Q: The target is a Fur family transcriptional regulator from Sulfurimonas sp.: MINTTLLQKHNLKATPQRLEIVDVLSHNGHMNINDLYINLQMKFPSISLATIYKNVNIMLEKGFLLEVKLPDQKNVFELEKNEHSHVTCTKCSTVMDIDLDVQEILNKAQNVSNYHLSSNSLIFNGVCPRCLTLK

The starting minibinder is: DAARRAARYYSRRDLNFMEDDLRDILEELRDDIYDAKRKIREHGASPASVEELELLKRFTAEAKAELREVRRMKAAQ

Here is the predicted structure of the unmutated complex.
Amino acid sequence: MINTTLLQKHNLKATPQRLEIVDVLSHNGHMNINDLYINLQMKFPSISLATIYKNVNIMLEKGFLLEVKLPDQKNVFELEKNEHSHVTCTKCSTVMDIDLDVQEILNKAQNVSNYHLSSNSLIFNGVCPRCLTLK
Amino acid sequence: DAARRAARYYSRRDLNFMEDDLRDILEELRDDIYDAKRKIREHGASPASVEELELLKRFTAEAKAELREVRRMKAAQ
Repeated sequence: MINTTLLQKHNLKATPQRLEIVDVLSHNGHMNINDLYINLQMKFPSISLATIYKNVNIMLEKGFLLEVKLPDQKNVFELEKNEHSHVTCTKCSTVMDIDLDVQEILNKAQNVSNYHLSSNSLIFNGVCPRCLTLK
Repeated sequence: DAARRAARYYSRRDLNFMEDDLRDILEELRDDIYDAKRKIREHGASPASVEELELLKRFTAEAKAELREVRRMKAAQ
């Protein structure tokens, strides 16, 4: 019901497949198309990859999903939420949300560029604590 | 049969939504194929443009098969 209301608020029909995409992402955070497909096949054995792509694309168009562009790997998708940044582990490929106050950095970028900036796409690459410990 | 077993997991309302969504998907794919063919007519074939057209045809075949399965489940209800 809550997910149905959220989809409708974004002008999206609450289809069973869209509800499952929401459920999978709410539990897993970030997923690429292939992992979404594998997960959805568990409930919808006949689902096609075409159906996954088209649902993800319309959900992106309506602002329900966000695409996180990753260097050197497939992009991942996440549910729309408050502005946040991402860190990636170059060893295990884990993607983590981080909640940074970027206002000062944004202000500096505006001052240097003289642009009126509206958004950012801040992604950090490094090595996660688990992979650092395994050295 | 397999369709009857699968139909038990979905309400009629769910199956109606899935069918409507697949019809929309197929309409978009038809338009995408038309556009892909037009690009080839206007700019000539390339490996990339041929692969794009072949991918769209594959997606169309898969979506049609999915639509047939949804319709079979509805008929089994």

A: Every structure and change in binding discussed here is a computational prediction, not a measurement.

Q: In the model, do the binder substitutions Phe59Trp, Glu62Ile and Glu69Met together tighten or loosen the complex?

A: They loosen the modelled complex. In the binder's third helix, Phe59 rests against target Ala50 and Tyr53, Glu62 grazes target Ser48 to Ala50, and Glu69 meets target Ser46. The mutant cannot be placed reliably, so the cause is unclear. The starting sequence remains the working design, on which each mutant is built.

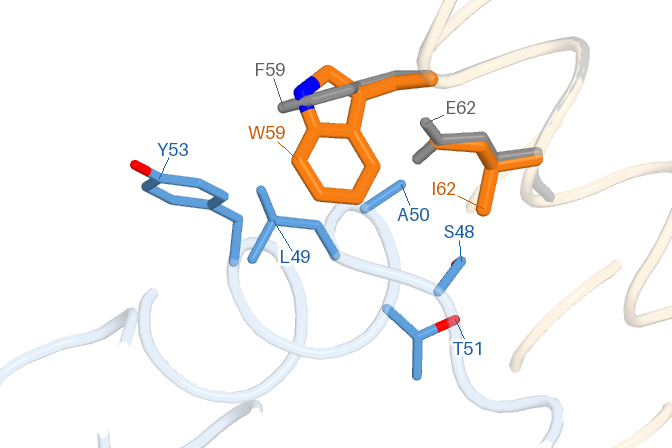
Phe59Trp and Glu62Ile overlaid near target Ala50 and Tyr53, with old side chains gray, new ones orange and target residues blue. Dashes in these pictures mark polar contacts in a single prediction; the text follows the consensus of the predictions, so the two can differ.

Q: If we introduce Leu29Asp, should we expect the binder to improve?

A: No, expect a decline. Leu29, in the binder's second helix, lies against target Lys54. Aspartate could in principle pair with lysine, but it offers less nonpolar surface and suits helices poorly. Either drawback may matter, though no dependable structure emerges for this mutant.

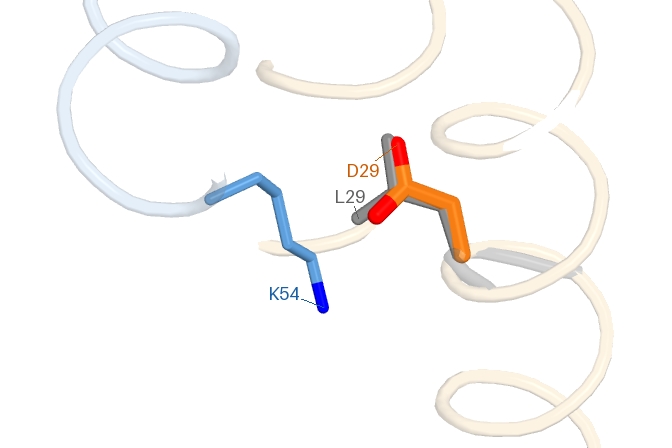
Leu29Asp overlaid beside target Lys54.

Q: Are Asp21Glu, Phe59Tyr and Glu66Asp likely to hurt the interaction?

A: Yes, they are predicted to hurt it. Binder Asp21 forms a salt bridge with target Arg18, while binder Glu66 hydrogen-bonds to target Gln17, Ser48 and Thr51. Changing the acids' lengths could misalign these bonds despite preserving charge, but the mutant's position is uncertain and no single substitution can be blamed.

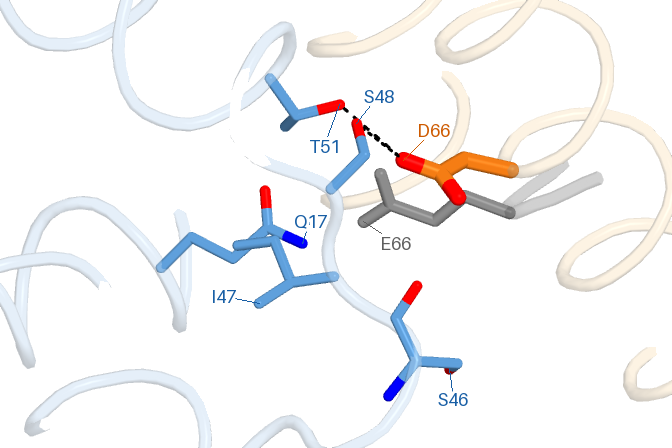
Glu66Asp with target Gln17, Ser48 and Thr51.

Q: Do Asp14Leu, Phe17His and Asp21Trp tighten or loosen the modelled complex?

A: They are predicted to loosen it. On the binder's second helix, Asp14 touches target Pro16, and Phe17 covers target Thr15 and Pro16. Histidine makes that cover more polar, and tryptophan cannot keep the salt bridge to target Arg18. Without a trustworthy placement, these remain possible explanations.

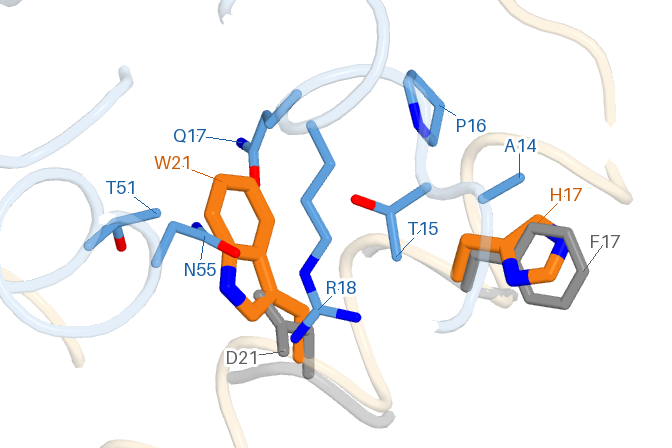
Asp21Trp and Phe17His overlaid near target Thr15, Pro16 and Arg18.

Q: Should we expect improvement from Ala3Ile, Asp21Tyr and Glu28Ser?

A: No, expect weaker binding. Binder Ala3 has no lasting target contact, but the other substitutions remove the acids that pair with target Arg18 and Lys54. Perhaps nothing makes up for them; the model leaves the new contacts unresolved.

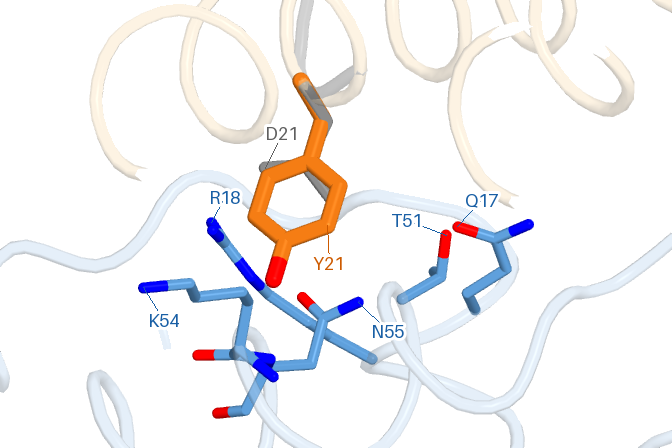
Asp21Tyr overlaid near target Gln17, Arg18 and Asn55.

Q: Are Ala7Ser, Met18Trp and Glu28Ser likely to harm binding?

A: No, they are predicted to help greatly, and this becomes the working design. Binder Met18 touches target Pro16, whereas Trp18 lies against target Gln17 and Phe44. Binder Ser28 replaces the salt bridge to target Lys54 with a hydrogen bond, position 7 makes no stable contact either way, and binder Glu66 loses its bond to target Gln17. The broad tryptophan ring plausibly drives the gain, but no mutant isolates it.

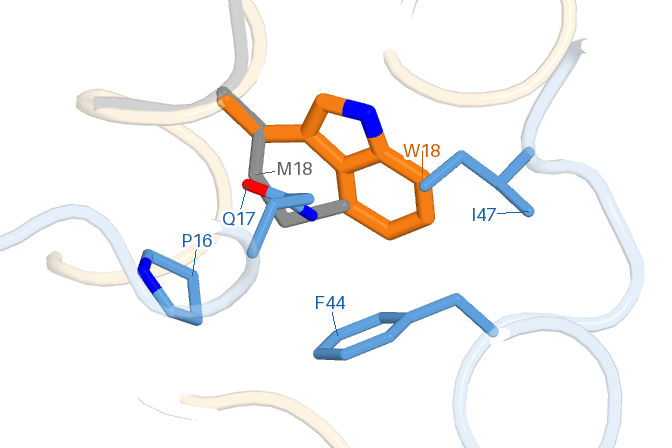
Met18Trp with target Pro16, Gln17 and Phe44.

Q: In the model, do Ala6Leu and Asp14Glu tighten or loosen the complex?

A: They loosen the modelled complex considerably. Leu6, in the binder's first helix, brushes target Ser46 where alanine has no regular partner, and binder Glu14 meets target Pro16 just as aspartate does. These small differences do not explain so large a loss.

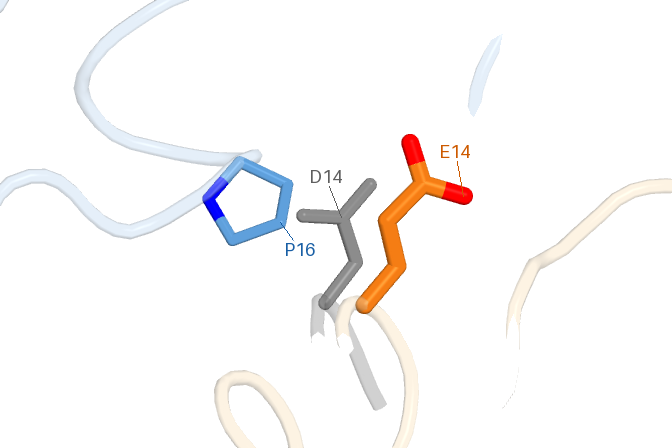
Asp14Glu beside target Pro16.

Q: If we introduce Asp1Asn and Phe59Tyr, should the binder improve?

A: No, a decline is expected. Binder position 1 has no settled target contact before or after. In the working design, Phe59 reaches target Leu49, Ala50 and Tyr53, while tyrosine loses Leu49. Its hydroxyl may shift the ring, though the two substitutions cannot be separated here.

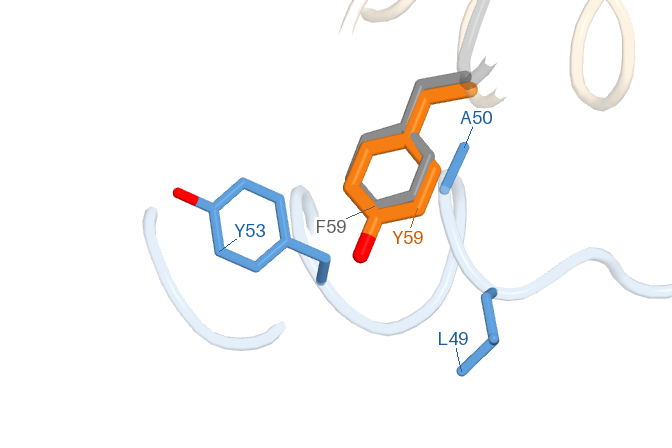
Phe59Tyr with target Leu49, Ala50 and Tyr53.

Q: Are Ala3Ile and Asp21Met likely to hurt the interaction?

A: No, the prediction is that they help, and both join the working design. Binder Asp21 gives up its salt bridge to target Arg18 and a hydrogen bond to target Asn55, and methionine settles against target Thr15 and Gln17. Packing may be worth more here than polar bonds that compete with water. Binder Ile3 gains no persistent contact, so Met21 is the likelier, though unproven, contributor.

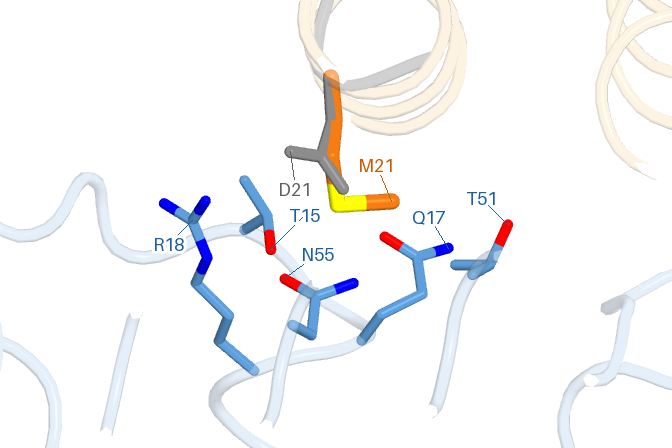
Asp21Met with target Thr15, Gln17, Arg18 and Asn55.

Q: Does Phe17Met tighten or loosen the modelled complex?

A: It tightens the modelled complex and is carried forward. Binder Phe17 now touches only target Thr15, while methionine reaches Pro16 as well. A flexible nonpolar chain probably follows this surface, where a target loop enters a helix, better than a rigid ring.

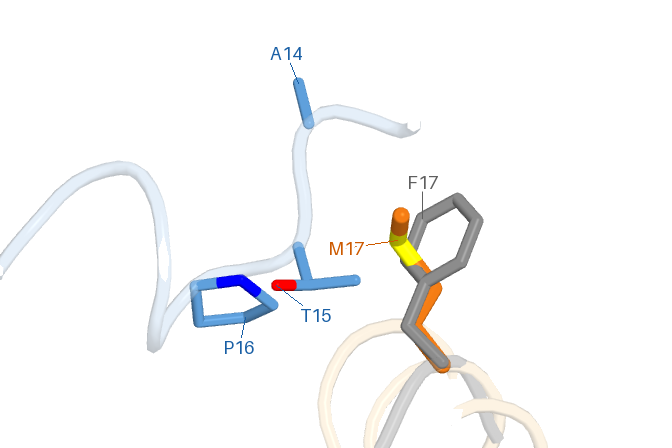
Phe17Met with target Thr15 and Pro16.

Q: Should we expect a better binder with Phe59Tyr and Glu62Met?

A: No, expect no meaningful change, so neither is kept. Binder position 62 trades a hydrogen bond to the backbone of target Ala50 for packing against that residue. Binder Tyr59 adds target Leu49, and binder Trp18 adds target Ile47. Gains and losses may cancel. Tyrosine evidently can reach Leu49, which weakens the earlier explanation involving its hydroxyl.

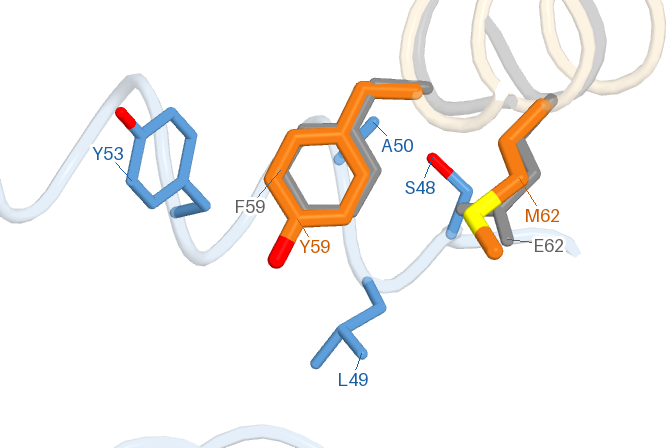
Phe59Tyr and Glu62Met with target Leu49, Ala50 and Tyr53.

Q: Is Tyr10Trp likely to hurt the interaction?

A: Yes, the predicted damage is large. Tyr10, in a binder loop, hydrogen-bonds to the backbone of target Lys43 and leans on target Phe44. Tryptophan touches both residues but loses the bond, suggesting that aromatic bulk cannot replace a well-placed hydroxyl.

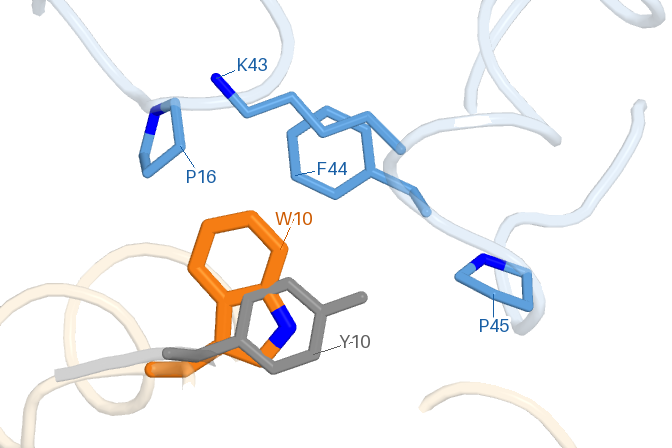
Tyr10Trp with target Lys43 and Phe44.

Q: In the model, does Met21Thr tighten or loosen the complex?

A: It loosens the modelled complex sharply. Binder Met21 fits against target Thr15 and Gln17, whereas threonine only skims target Thr15, Arg18 and Asn55. The short, branched side chain seems unable to fill the space, and added packing between binder Glu66 and target Thr51 does not compensate.

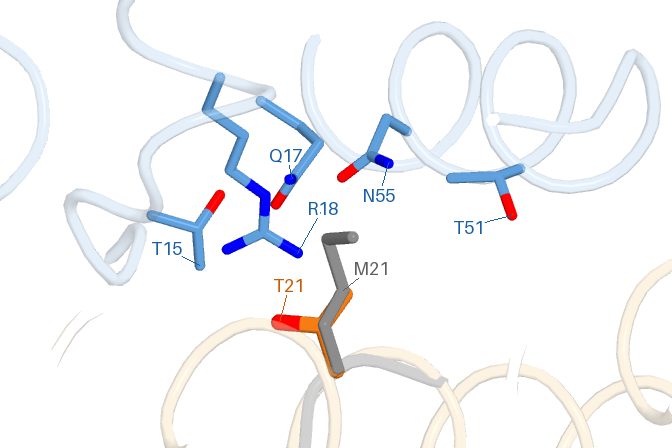
Met21Thr with target Thr15, Gln17, Arg18 and Asn55.

Q: If we introduce Tyr9Met and Glu62Met, should we expect improvement?

A: No, expect about the same binding, and the working design stands. Binder Met9 makes glancing contact with target Lys43 and Pro45, where tyrosine has nothing steady. Binder Met62 again swaps the hydrogen bond to target Ala50 for packing, and binder Trp18 again gains target Ile47. That exchange appears roughly even.

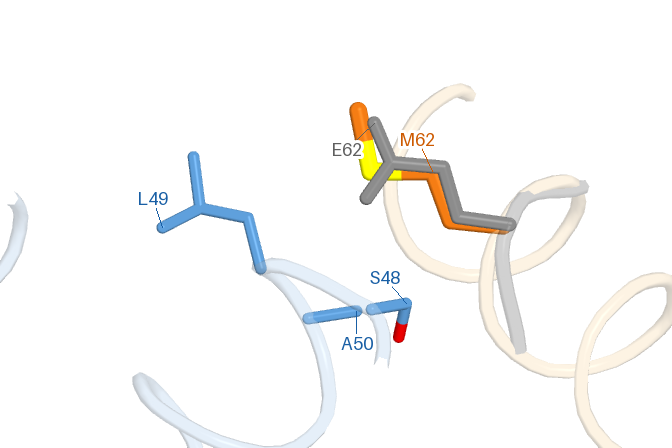
Glu62Met with target Ser48, Leu49 and Ala50.

Q: Are Ala2Tyr, Asp14Glu and Glu62Met likely to harm binding?

A: Yes, a severe loss is predicted, with no reliable arrangement of the complex. Binder Ala2 has no regular target partner, and Glu62Met is tolerated in other mutants. Suspicion falls on Asp14Glu, beside target Pro16, because it also appears in an earlier steep decline, although it comes with other substitutions both times.

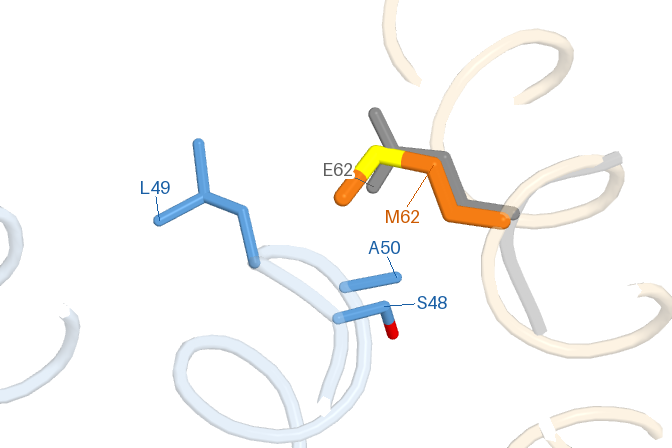
Glu62Met overlaid near target Ser48, Leu49 and Ala50.

Q: Do Asp14Trp, Met17His and Glu66Tyr tighten or loosen the modelled complex?

A: They are predicted to loosen it greatly. Binder Glu66 hydrogen-bonds to target Thr51 and to both the side chain and backbone of target Ser48, a network tyrosine is unlikely to reproduce. The other substitutions may disturb packing around target Thr15 and Pro16. The model cannot place this mutant with confidence, so their shares are unknown.

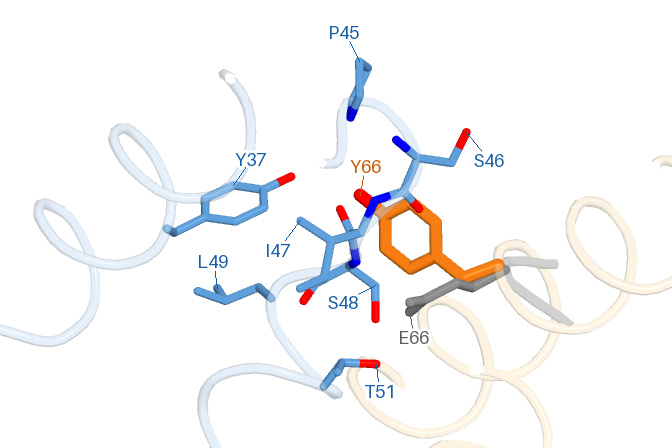
Glu66Tyr overlaid near target Ile47, Ser48 and Thr51.

Q: Should Asp14Trp, Ile25Phe and Glu66Pro improve the binder?

A: No, expect a steep decline, with the binder sitting differently. Its residue 14 moves from target Pro16 to Val22, Phe64, Leu79 and Glu80, and its residue 25 from target Thr51 and Lys54 to Leu12 and Thr15. Binder Pro66 meets target Leu19. Proline removes the glutamate's hydrogen bonds and tends to disrupt helices, which may help dislodge the original arrangement.

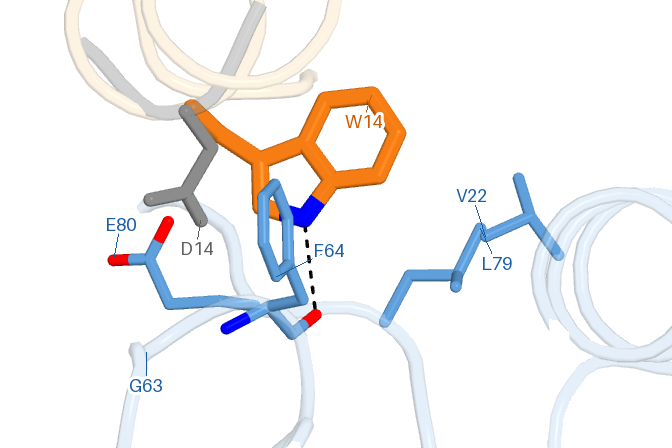
Asp14Trp near target Val22, Phe64, Leu79 and Glu80, with the old binder overlaid on the mutant's pose.

Q: Is Asp31Glu likely to hurt the interaction?

A: No, predicted binding stays about the same, and the substitution is not kept. Neither acid at this position in the binder's second helix consistently touches the target, so the extra length presumably matters little.

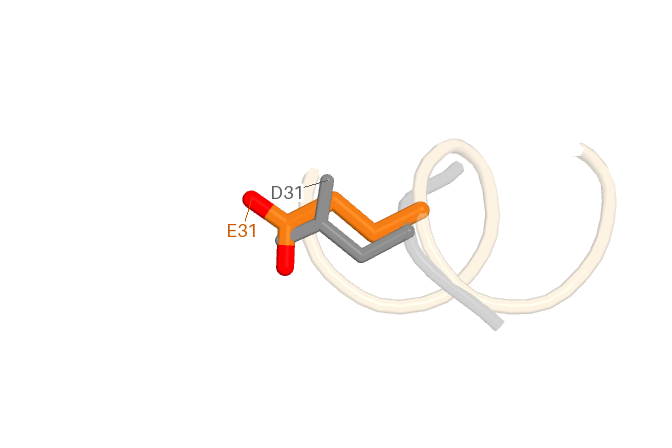
Asp31Glu, with no target residue near enough to draw.

Q: In the model, does Leu29Glu tighten or loosen the complex?

A: It loosens the modelled complex substantially. Binder Glu29 lies against target Lys54, as leucine does, but forms no salt bridge. Together with Leu29Asp, this suggests that the position suits a nonpolar partner for the lysine's hydrocarbon stem, while binder Asp32 already pairs with its charge.

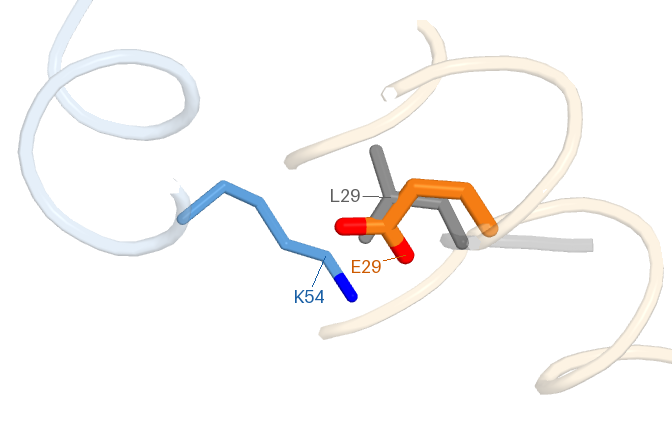
Leu29Glu beside target Lys54.

Q: Which design comes out best overall?

A: The working design carrying Ala3Ile, Ala7Ser, Phe17Met, Met18Trp, Asp21Met and Glu28Ser. It is predicted to bind far better than the start, with a confidently modelled interface.

Its sequence is: DAIRRASRYYSRRDLNMWEDMLRDILESLRDDIYDAKRKIREHGASPASVEELELLKRFTAEAKAELREVRRMKAAQ

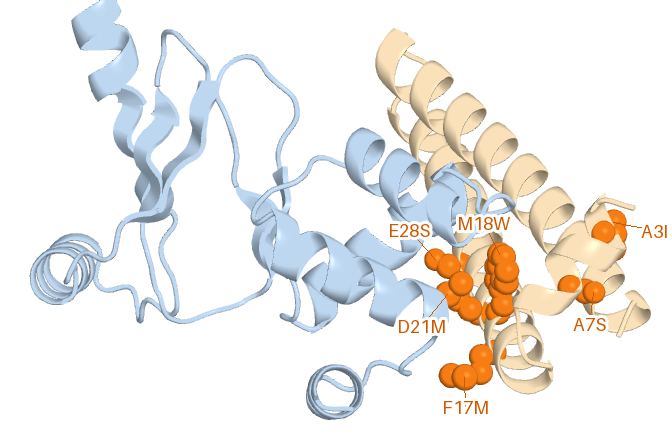
The final complex, with the target pale blue, the binder pale orange and side chains that differ from the start as orange spheres.

Q: What does this target want from a binder?

A: The predictions favor flexible nonpolar side chains, binder Met17 and Met21, against target Thr15 to Gln17, with binder Trp18 spanning target Gln17, Phe44 and Ser46. They also favor keeping precise hydrogen bonds, from binder Tyr10 to the backbone of target Lys43 and probably from binder Glu66 to target Ser48 and Thr51.

Around target Lys54, the favored binder supplies packing from Ile25 and Leu29, a hydrogen bond from Ser28 and a salt bridge from Asp32. Its Phe59 covers target Ala50 and Tyr53, while its position 62 appears to accept glutamate or methionine.

The clearest things to avoid in the binder are tryptophan at 10, threonine at 21 and an acid at 29. Replacing its Asp14 or Glu66 also consistently accompanies weaker predicted binding, though that evidence comes only from combined substitutions.